The surface this binder covers is a mixed patch. Two helices of the target offer tyrosine, methionine, leucine and small residues, and a neighboring strand and loop add a greasy rim dotted with lysines and acids. The target is a polymerase beta nucleotidyltransferase domain-containing protein from Campylobacterales, and the binder is a 90-residue minibinder.

Target sequence: MKLIPTKNQAIINILQEYFRNQSFTFVLLFGSYANGTQSEMSDIDIGLFFSEEVDYMELGYHTAKLSSLLDKKVDLISLNDLYKKDPLIAFEILDNHQCLVCNNQEKYIRFKTVTQLAYLDNKPLIELNRANLLKRIEQKNTIGKRNYVREN

Starting binder sequence: MSKEELIEKLRELKKLAEEKGDTESAQILEIVIRQLEELPDNEDVLWGAEELISYFDRAFGEGVPVDFRKRNQLFAYFMYNVEKARKELQ

Co-folded model of the target and the binder:
């Protein structure tokens, strides 16, 4: 199929080609670039599912290389055990992403299934934490008129 | 700050991260230490390390969990400068 790339599609094509030559189990685009709400200053958000143990040196290397290649801020995170670290972010990715590369469909499906189950198990806590975050933001705005320069 | 002072501070932060059970931050801080030890002094690389130290000082001082996405961005900035510095040595 021969489609003329849009702005977002050109970046997606570059990312797909870049990661096709890597050994990640799957790679997901998420955030504003995945749902088309990006601005010029938006980060390109990418999740990597490592085939083995997460290698933070490799993660830093790819972040730096992709940021240079695209001349844009790239935010890479590991998807391995993400549901244990931050179920809310994991669910947001599950709900709104584009798969750039998938080298193992069974593991990709399992990631989605485990993430969904973890969200259901943590739903009351996630709602409480979101409410507490909003309360802290409101408190900072009230204190922020007094403490604005200190928060930076 | 001198390179040696930055490394000492990074070691202290790594120990704090380990005590808090934040093994990912501890691994990242160890990588930063190793890069500083392996490279000649470079102003941009040292600046990147200082940004990471400033973030961890604030996060640990306020007693809040490390925001791993913010940490990863600061680490990516550090690694960008490391990559640039290594190219200049070629």
């Amino acid at each position: 199929m021969k489609l003329i790339p849009t702005k977002n599609q050109a970046i997606i094509n570059i990312l797909q080609e870049y990661f096709r030559n890597q050994s990640f189990t799957f790679v997901l685009l998420f955030g504003s670039y995945a749902n088309g709400t990006q601005s010029e200053m938006s980060d390109i958000d990418i999740g990597l599912f490592f085939s083995e143990e997460v290698d933070y040196m490799e993660l830093g290397y790819h972040t730096a290389k992709l940021s240079s290649l695209l001349d844009k801020k790239v935010d890479l995170i590991s998807l391995n055990d993400l549901y244990k670290k931050d179920p809310l972010i994991a669910f947001e990715i599950l709900d709104n992403h584009q798969c750039l590369v998938c080298n193992n469909q069974e593991k990709y499906i399992r990631f989605k299934t485990v993430t969904q189950l973890a969200y259901l198990d943590n739903k009351p806590l996630i709602e409480l934490n979101r409410a507490n975050l909003l309360k802290r933001i409101e408190q900072k705005n009230t204190i922020g008129k007094r403490n604005y320069v200190r928060e930076n | 700050m001198s390179k040696e002072e930055l490394i000492e501070k990074l070691r202290e932060l790594k120990k704090l991260a380990e005590e808090k059970g934040d093994t990912e931050s501890a691994q990242i801080l160890e990588i930063v230490i190793r890069q500083l030890e392996e490279l000649p002094d470079n102003e941009d690389v040292l600046w990147g390390a200082e940004e990471l130290i400033s973030y961890f000082d604030r996060a640990f001082g306020e007693g809040v969990p490390v925001d791993f996405r913010k940490r990863n961005q600061l680490f990516a900035y550090f690694m960008y400068n490391v990559e640039k510095a290594r190219k200049e040595l070629q």

The structures here, and every verdict on binding, are calculated; nothing has been measured in a laboratory.

In the starting model, the binder's second and fourth helices do the work. On helix 2, Glu24 pairs with the target's Lys85 and hydrogen-bonds to its Tyr56, while Ile28 and Ile31 rest against Tyr56. On helix 4, Phe68 sits among the target's Ile77, Leu82, Asp86 and Ile89, Arg69 pairs with Asp45 and Asp75, and Met79 covers Met57 and Gly60.

What happens if helix 2 is trimmed and helix 4 made more polar, with I31A/D41S/F68Y/Q73R? Predicted affinity falls, and the starting design remains the running best. Ile31 had been touching the target's Tyr56 and Met57, and Gln73 had been hydrogen-bonding to Asp75; Asp41, in a loop, had no steady partner. The model can't place the variant reliably, so its new contacts are unknown. Losing greasy bulk at 31 may contribute, but the four replacements can't be separated.

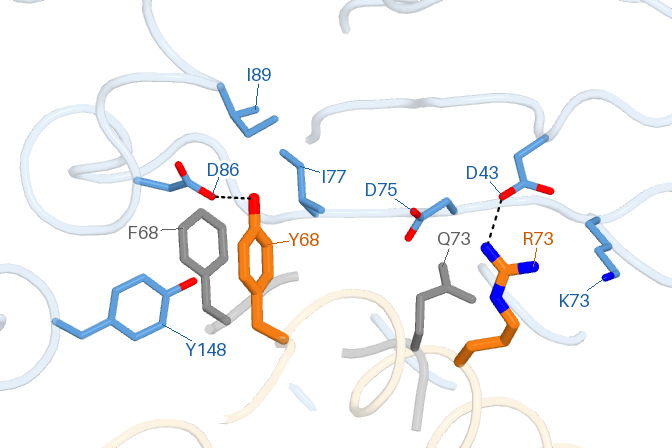
Close-up of F68Y/Q73R, with the old side chains gray, the new ones orange and the target's residues blue, among them Lys73, Asp75, Ile77, Asp86 and Ile89. In every panel, a dashed line is a polar contact in that particular model; the text follows the consensus of the predictions, so the two can differ.

Can helix 4 take F68Y again, this time alongside A76N/M79F? This set is computed to be favorable and becomes the running best. Tyr68 stays against the target's Ile77, Leu82 and Asp86, and now hydrogen-bonds to Tyr56 and to the backbone of Ser78. Asn76 hydrogen-bonds to Thr63 and to the backbone of Leu76, where alanine could only touch Thr63. Phe79 keeps Met57 and Gly60 and reaches Tyr61. The binder also shifts in its seat, so credit belongs to the set; a likely reason is that it adds polar partners without giving up greasy cover.

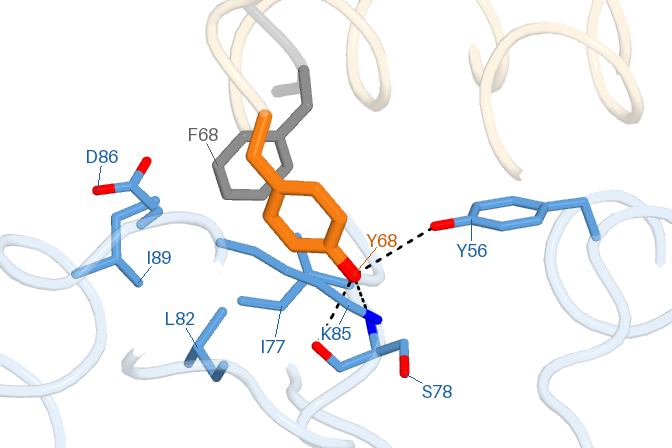
Close-up of F68Y, with Tyr56, Ile77, Ser78, Leu82 and Lys85 of the target.

Would slimmer or less polar side chains do as well, as in I28V/Q73S/Y80F? By the model, this variant is much less likely to bind, and the running best stands. Before the change, Ile28 touches the target's Tyr56, Gln73 hydrogen-bonds to Asp75, and Tyr80 lies against Ala64 and Ser67. No trustworthy placement comes back for the variant, so the contacts don't show which replacement does the harm.

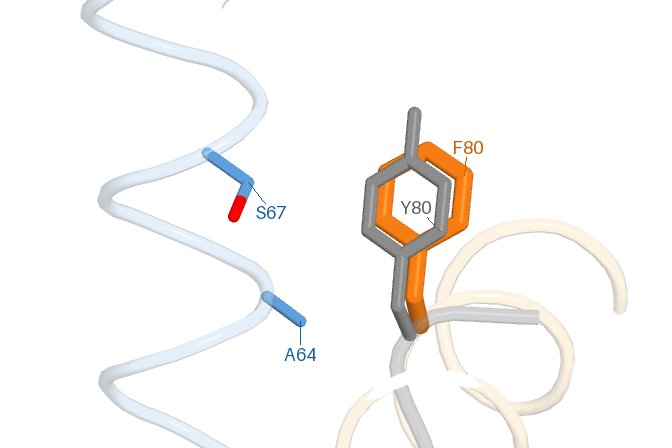
Close-up of Y80F, with Ala64 and Ser67 of the target.

How much does the positive charge at 69 matter, if R69N removes it? Predicted affinity falls, so arginine is kept. Arg69, on helix 4, forms salt bridges with the target's Asp45 and Asp75; Asn69 still touches Ile89 but has no charge to offer either acid. That lost attraction is the probable reason. Hydrogen bonds from Gln27 and Gln73 disappear as well.

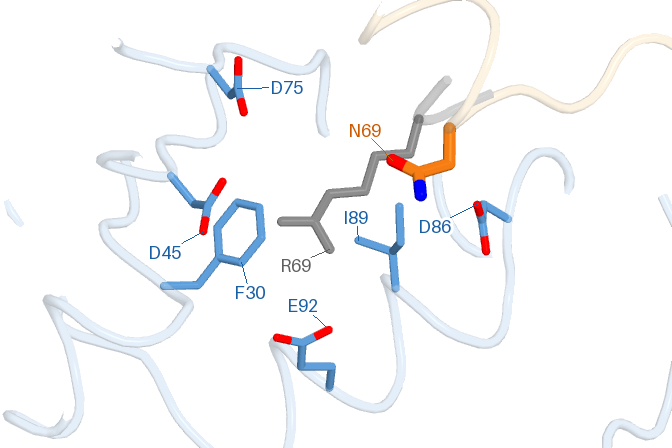
Close-up of R69N, with Asp45, Asp75, Ile89 and Glu92 of the target.

Does an acid suit position 77, on helix 4, where Y77D swaps out a tyrosine with no steady contact? The replacement is computed to be favorable, and Asp77 joins the running best. It forms a salt bridge with the target's Lys73, which plausibly outweighs the loss of Gln73's hydrogen bond to Asp75. Opposite charges meeting at the edge of an interface are a simple way to put an idle position to work.

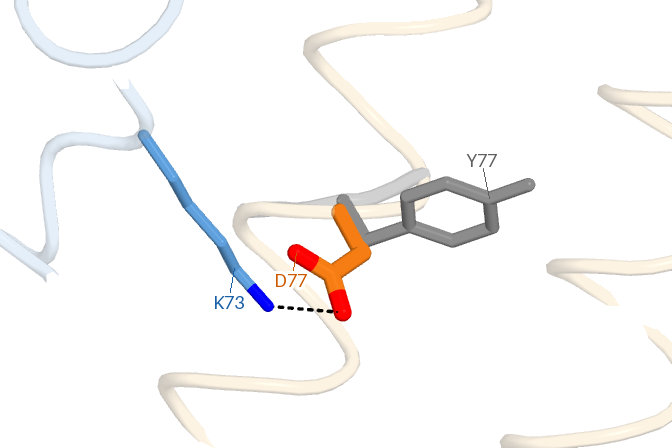
Close-up of Y77D, with Lys73 of the target.

Could a new positive charge on helix 2 help, through T23K? Predicted affinity is essentially unchanged, and the replacement is not carried forward. Neither Thr23 nor Lys23 has a steady contact with the target, which fits the flat result. Tyr68 does pick up contact with Ile77, without visible benefit.

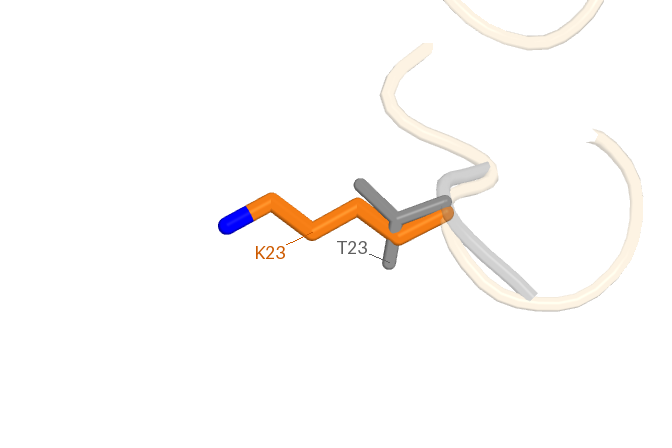
Close-up of T23K, where no target residue is close enough to be drawn.

What does a modest trim at 31 do, with I31V in place of the earlier alanine? The valine variant is more likely to bind, by the model, and becomes the running best. Val31 still touches the target's Tyr56 and Met57, as isoleucine did. Elsewhere Phe75 gains Leu59 and Gly60, while Phe79 loses Met57 and Tyr80 loses Ala64. Perhaps a slightly smaller greasy side chain lets the surfaces settle together better.

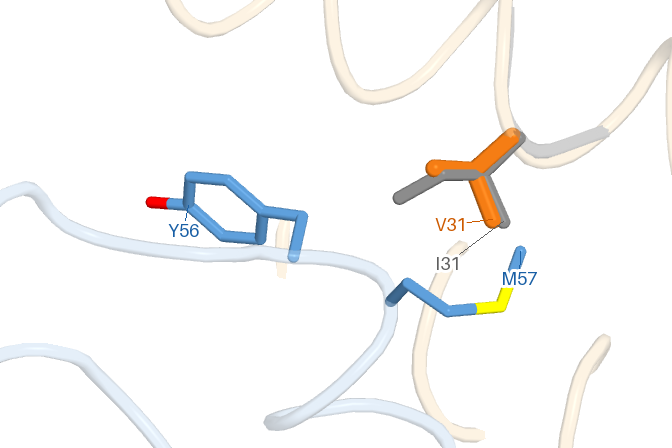
Close-up of I31V, with the old binder laid onto the new pose and the target's Tyr56 and Met57 shown.

Would a hydroxyl group be welcome at 79, through F79Y? The replacement is computed to be unfavorable, and phenylalanine stays. Tyr79 keeps the target's Gly60 and even gains Met57, so the contacts alone don't explain the drop. One possible reason is that the added hydroxyl finds no hydrogen-bond partner on the target, which makes it costly to bury.

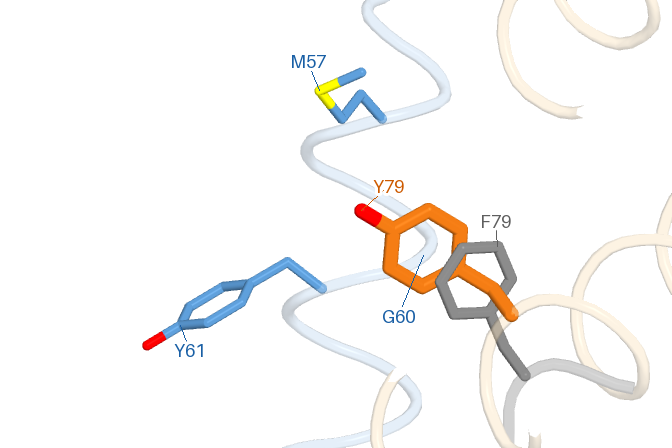
Close-up of F79Y, with Met57, Gly60 and Tyr61 of the target.

Can four scattered positions change at once, as K9L/E24D/E62F/N76D? Predicted affinity falls sharply, and none of the four is kept. Lys9 and Glu62 have no steady contact beforehand. Glu24 holds the target's Tyr56 and Lys85, and Asn76 hydrogen-bonds to Thr63 and the backbone of Leu76. The variant's pose is too uncertain to read, so the blame can't be assigned. An acid at 76 would sit near the target's Asp75, a possible source of repulsion.

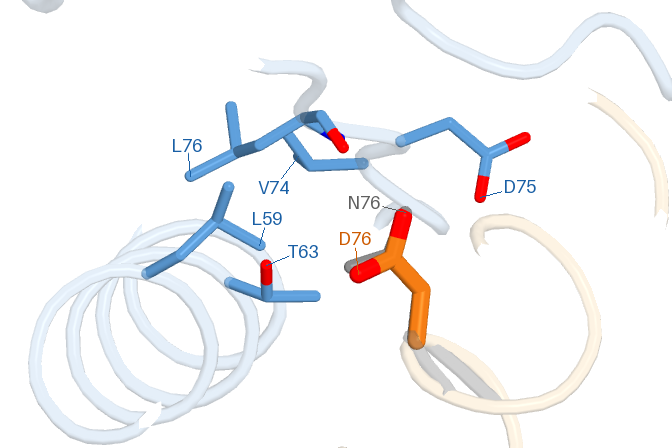
Close-up of N76D, with the variant laid onto the earlier design's pose and the target's Thr63, Asp75 and Leu76 among the residues shown.

What if the polar end of helix 4 is cut back, with N76S/D77A/E83D? By the model, this variant is far less likely to bind, and the running best is unchanged. Ser76 loses the hydrogen bonds to the target's Thr63 and Leu76 and touches Asp75 instead. Ala77 can't form the salt bridge with Lys73, while Asp83 still touches Ala64. Gln27 and Arg71 lose hydrogen bonds too. Shorter, uncharged side chains at 76 and 77 probably give up too much polar contact, though the shares can't be split.

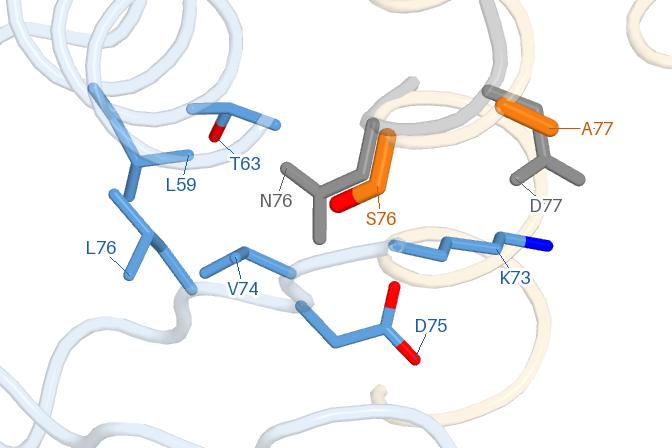
Close-up of N76S/D77A, with Thr63, Lys73, Asp75 and Leu76 of the target.

Does position 68 tolerate a negative charge, as Y68E would bring? It is computed to be strongly unfavorable, and tyrosine stays. Tyr68 hydrogen-bonds to the backbone of the target's Ser78 and lies against Leu82, Lys85 and Asp86. The glutamate version has no dependable pose. With no aromatic ring to cover Leu82, and with Asp86 close by, a charged side chain looks out of place here.

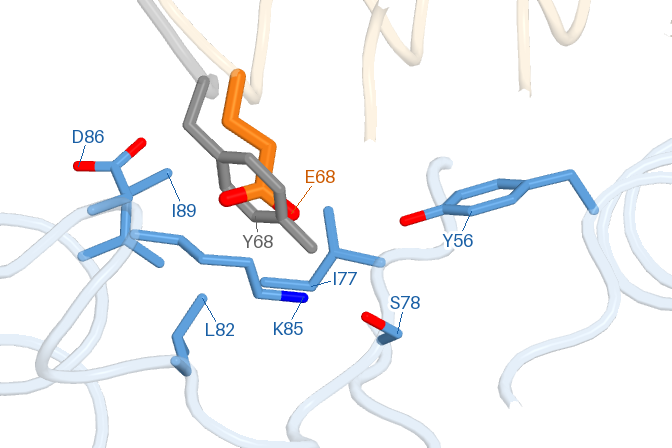
Close-up of Y68E, with Ser78, Leu82, Lys85 and Asp86 of the target.

Can helix 2 be refined with E24D/Q35V, together with G48A on helix 3? Predicted affinity rises, and all three replacements enter the running best. Asp24 keeps both the hydrogen bond to the target's Tyr56 and the salt bridge with Lys85. Val35 rests against Met57, which Gln35 only grazed, and residue 48 has no steady contact either way. Gln27 and Arg71 lose hydrogen bonds. Greasy contact at 35 is a reasonable explanation, but the gain belongs to the trio.

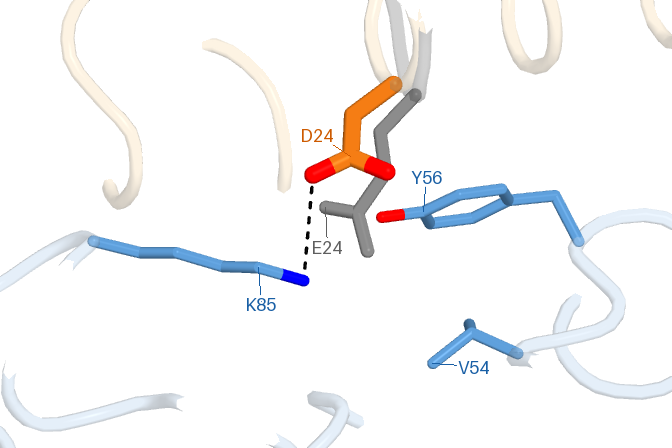
Close-up of E24D, with Val54, Tyr56 and Lys85 of the target.

How does the greasy core respond to L6A/F75L/F79E? Predicted affinity drops steeply, and the running best holds. Phe75 covers the target's Tyr56, Leu59 and Gly60, and Phe79 covers Gly60; Leu6 has no steady contact. No reliable pose emerges for the variant. A charge at 79, amid greasy surroundings, is a plausible culprit, though this set doesn't isolate it.

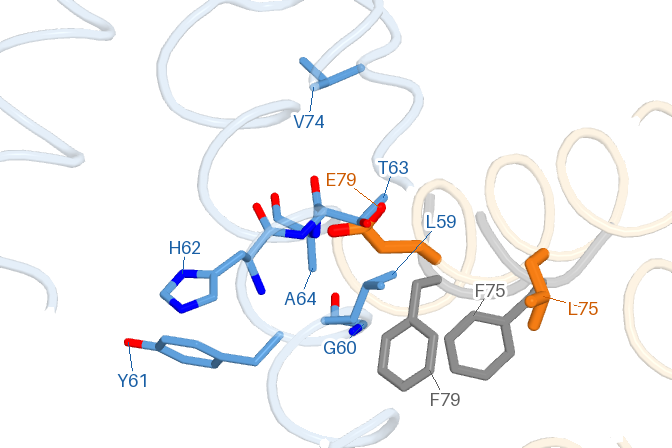
Close-up of F75L/F79E, with the variant laid onto the earlier design's pose and the target's Leu59, Gly60 and Thr63 among the residues shown.

Is there room to change helix 2 again, with D24E/L29A, plus F56L on helix 3 and N72S on helix 4? This set is more likely to bind, by the model, and becomes the running best. Glu24 keeps aspartate's hydrogen bond to the target's Tyr56 and salt bridge with Lys85, and lies more closely along the lysine. Ser72 gives up a hydrogen bond to the backbone of Leu76 and only grazes Ile77. Positions 29 and 56 have no steady contact before or after. The contacts don't clearly account for the gain.

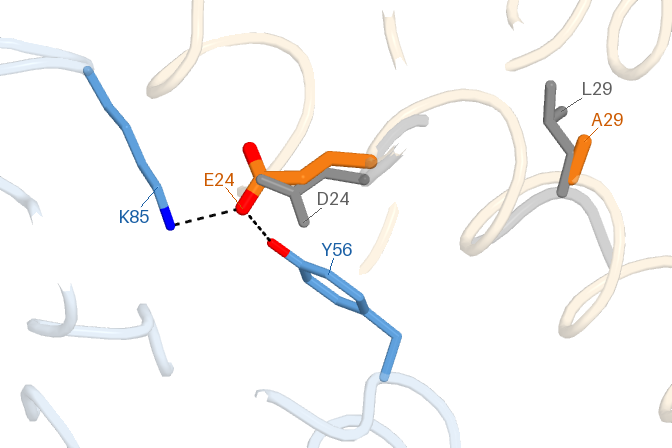
Close-up of D24E/L29A, with Tyr56 and Lys85 of the target.

Would a greasier side chain at 27 grip Tyr56 better, through Q27M? There is no real change in predicted affinity, and glutamine stays. Both side chains lie against the target's Tyr56, so one contact replaces its equivalent.

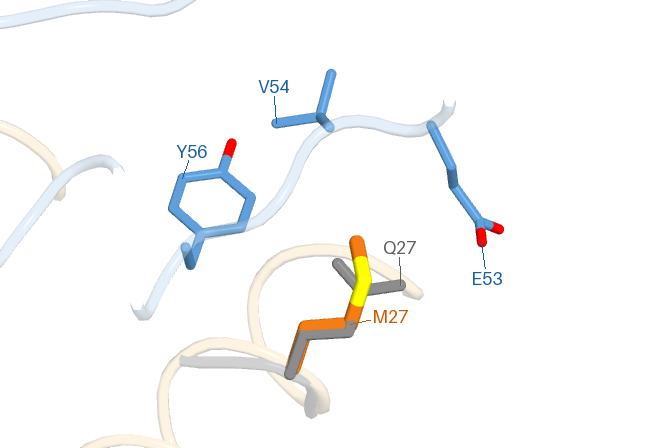
Close-up of Q27M, with Glu53, Val54 and Tyr56 of the target.

Is a charge at 79 harmful by itself, when F79E is the only replacement? It is computed to be strongly unfavorable, and phenylalanine remains. Phe79 lies against the target's Gly60 and Thr63, and the glutamate version can't be placed with confidence. Here the effect is isolated: a charged, non-aromatic side chain probably suits this greasy contact poorly.

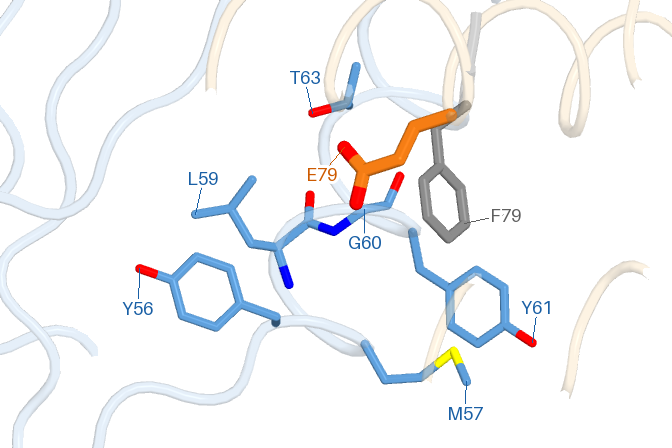
Close-up of F79E, with the variant laid onto the earlier design's pose and the target's Met57, Gly60, Tyr61 and Thr63 among the residues shown.

Does removing a like charge help at 67, in the loop before helix 4, with D67L? Predicted affinity stays about level, so the replacement is not adopted. Asp67 sits near the target's Asp86, an arrangement expected to repel, while Leu67 has no steady contact. Easing the repulsion without gaining a partner seems to bring little.

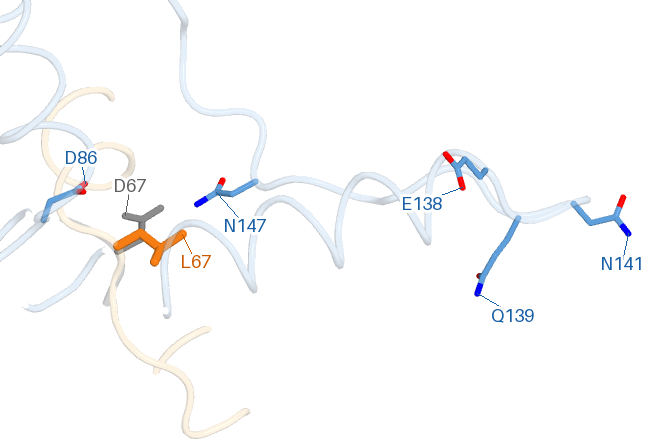
Close-up of D67L, with Asp86, Gln139 and Asn141 of the target.

The overall best is therefore the design carrying D24E/L29A/F56L/N72S on top of the earlier gains, and it is predicted to bind far better than the starting design.

Final binder sequence: MSKEELIEKLRELKKLAEEKGDTESAQIAEVVIRVLEELPDNEDVLWAAEELISYLDRAFGEGVPVDYRKRSQLFNDFFYNVEKARKELQ

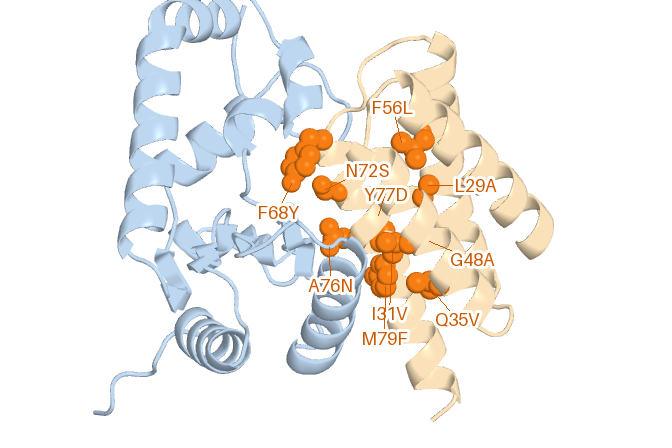
The whole final complex, with the target pale blue, the binder pale orange, and the side chains that differ from the start shown as orange spheres.

What does this target want from a binder? The predictions favor two helices that share the work. On helix 2, they favor an acid at 24 to meet Lys85 and Tyr56; aspartate and glutamate both appear in improved sets. Position 31 favors valine over isoleucine against Tyr56 and Met57, and alanine there appears only in a losing set. Valine at 35 looks useful beside Met57, though it was never tested alone.

On helix 4, position 79 has the clearest preference: phenylalanine over tyrosine, and either over glutamate. Position 68 favors an aromatic side chain, with tyrosine part of the improved design and glutamate strongly disfavored. Position 69 favors arginine over asparagine, in keeping with the acids around it; in the final model it pairs with Glu92. Position 77 favors aspartate, facing Lys73. Asparagine at 76 fits Thr63 and the backbone of Leu76, and both sets that replace it do much worse, though always with other changes.

The predictions advise against putting negative charge into the greasy contacts at 68 and 79, or stripping charge from 69. They expect little from changes at 23, 27 or 67 like those tried here.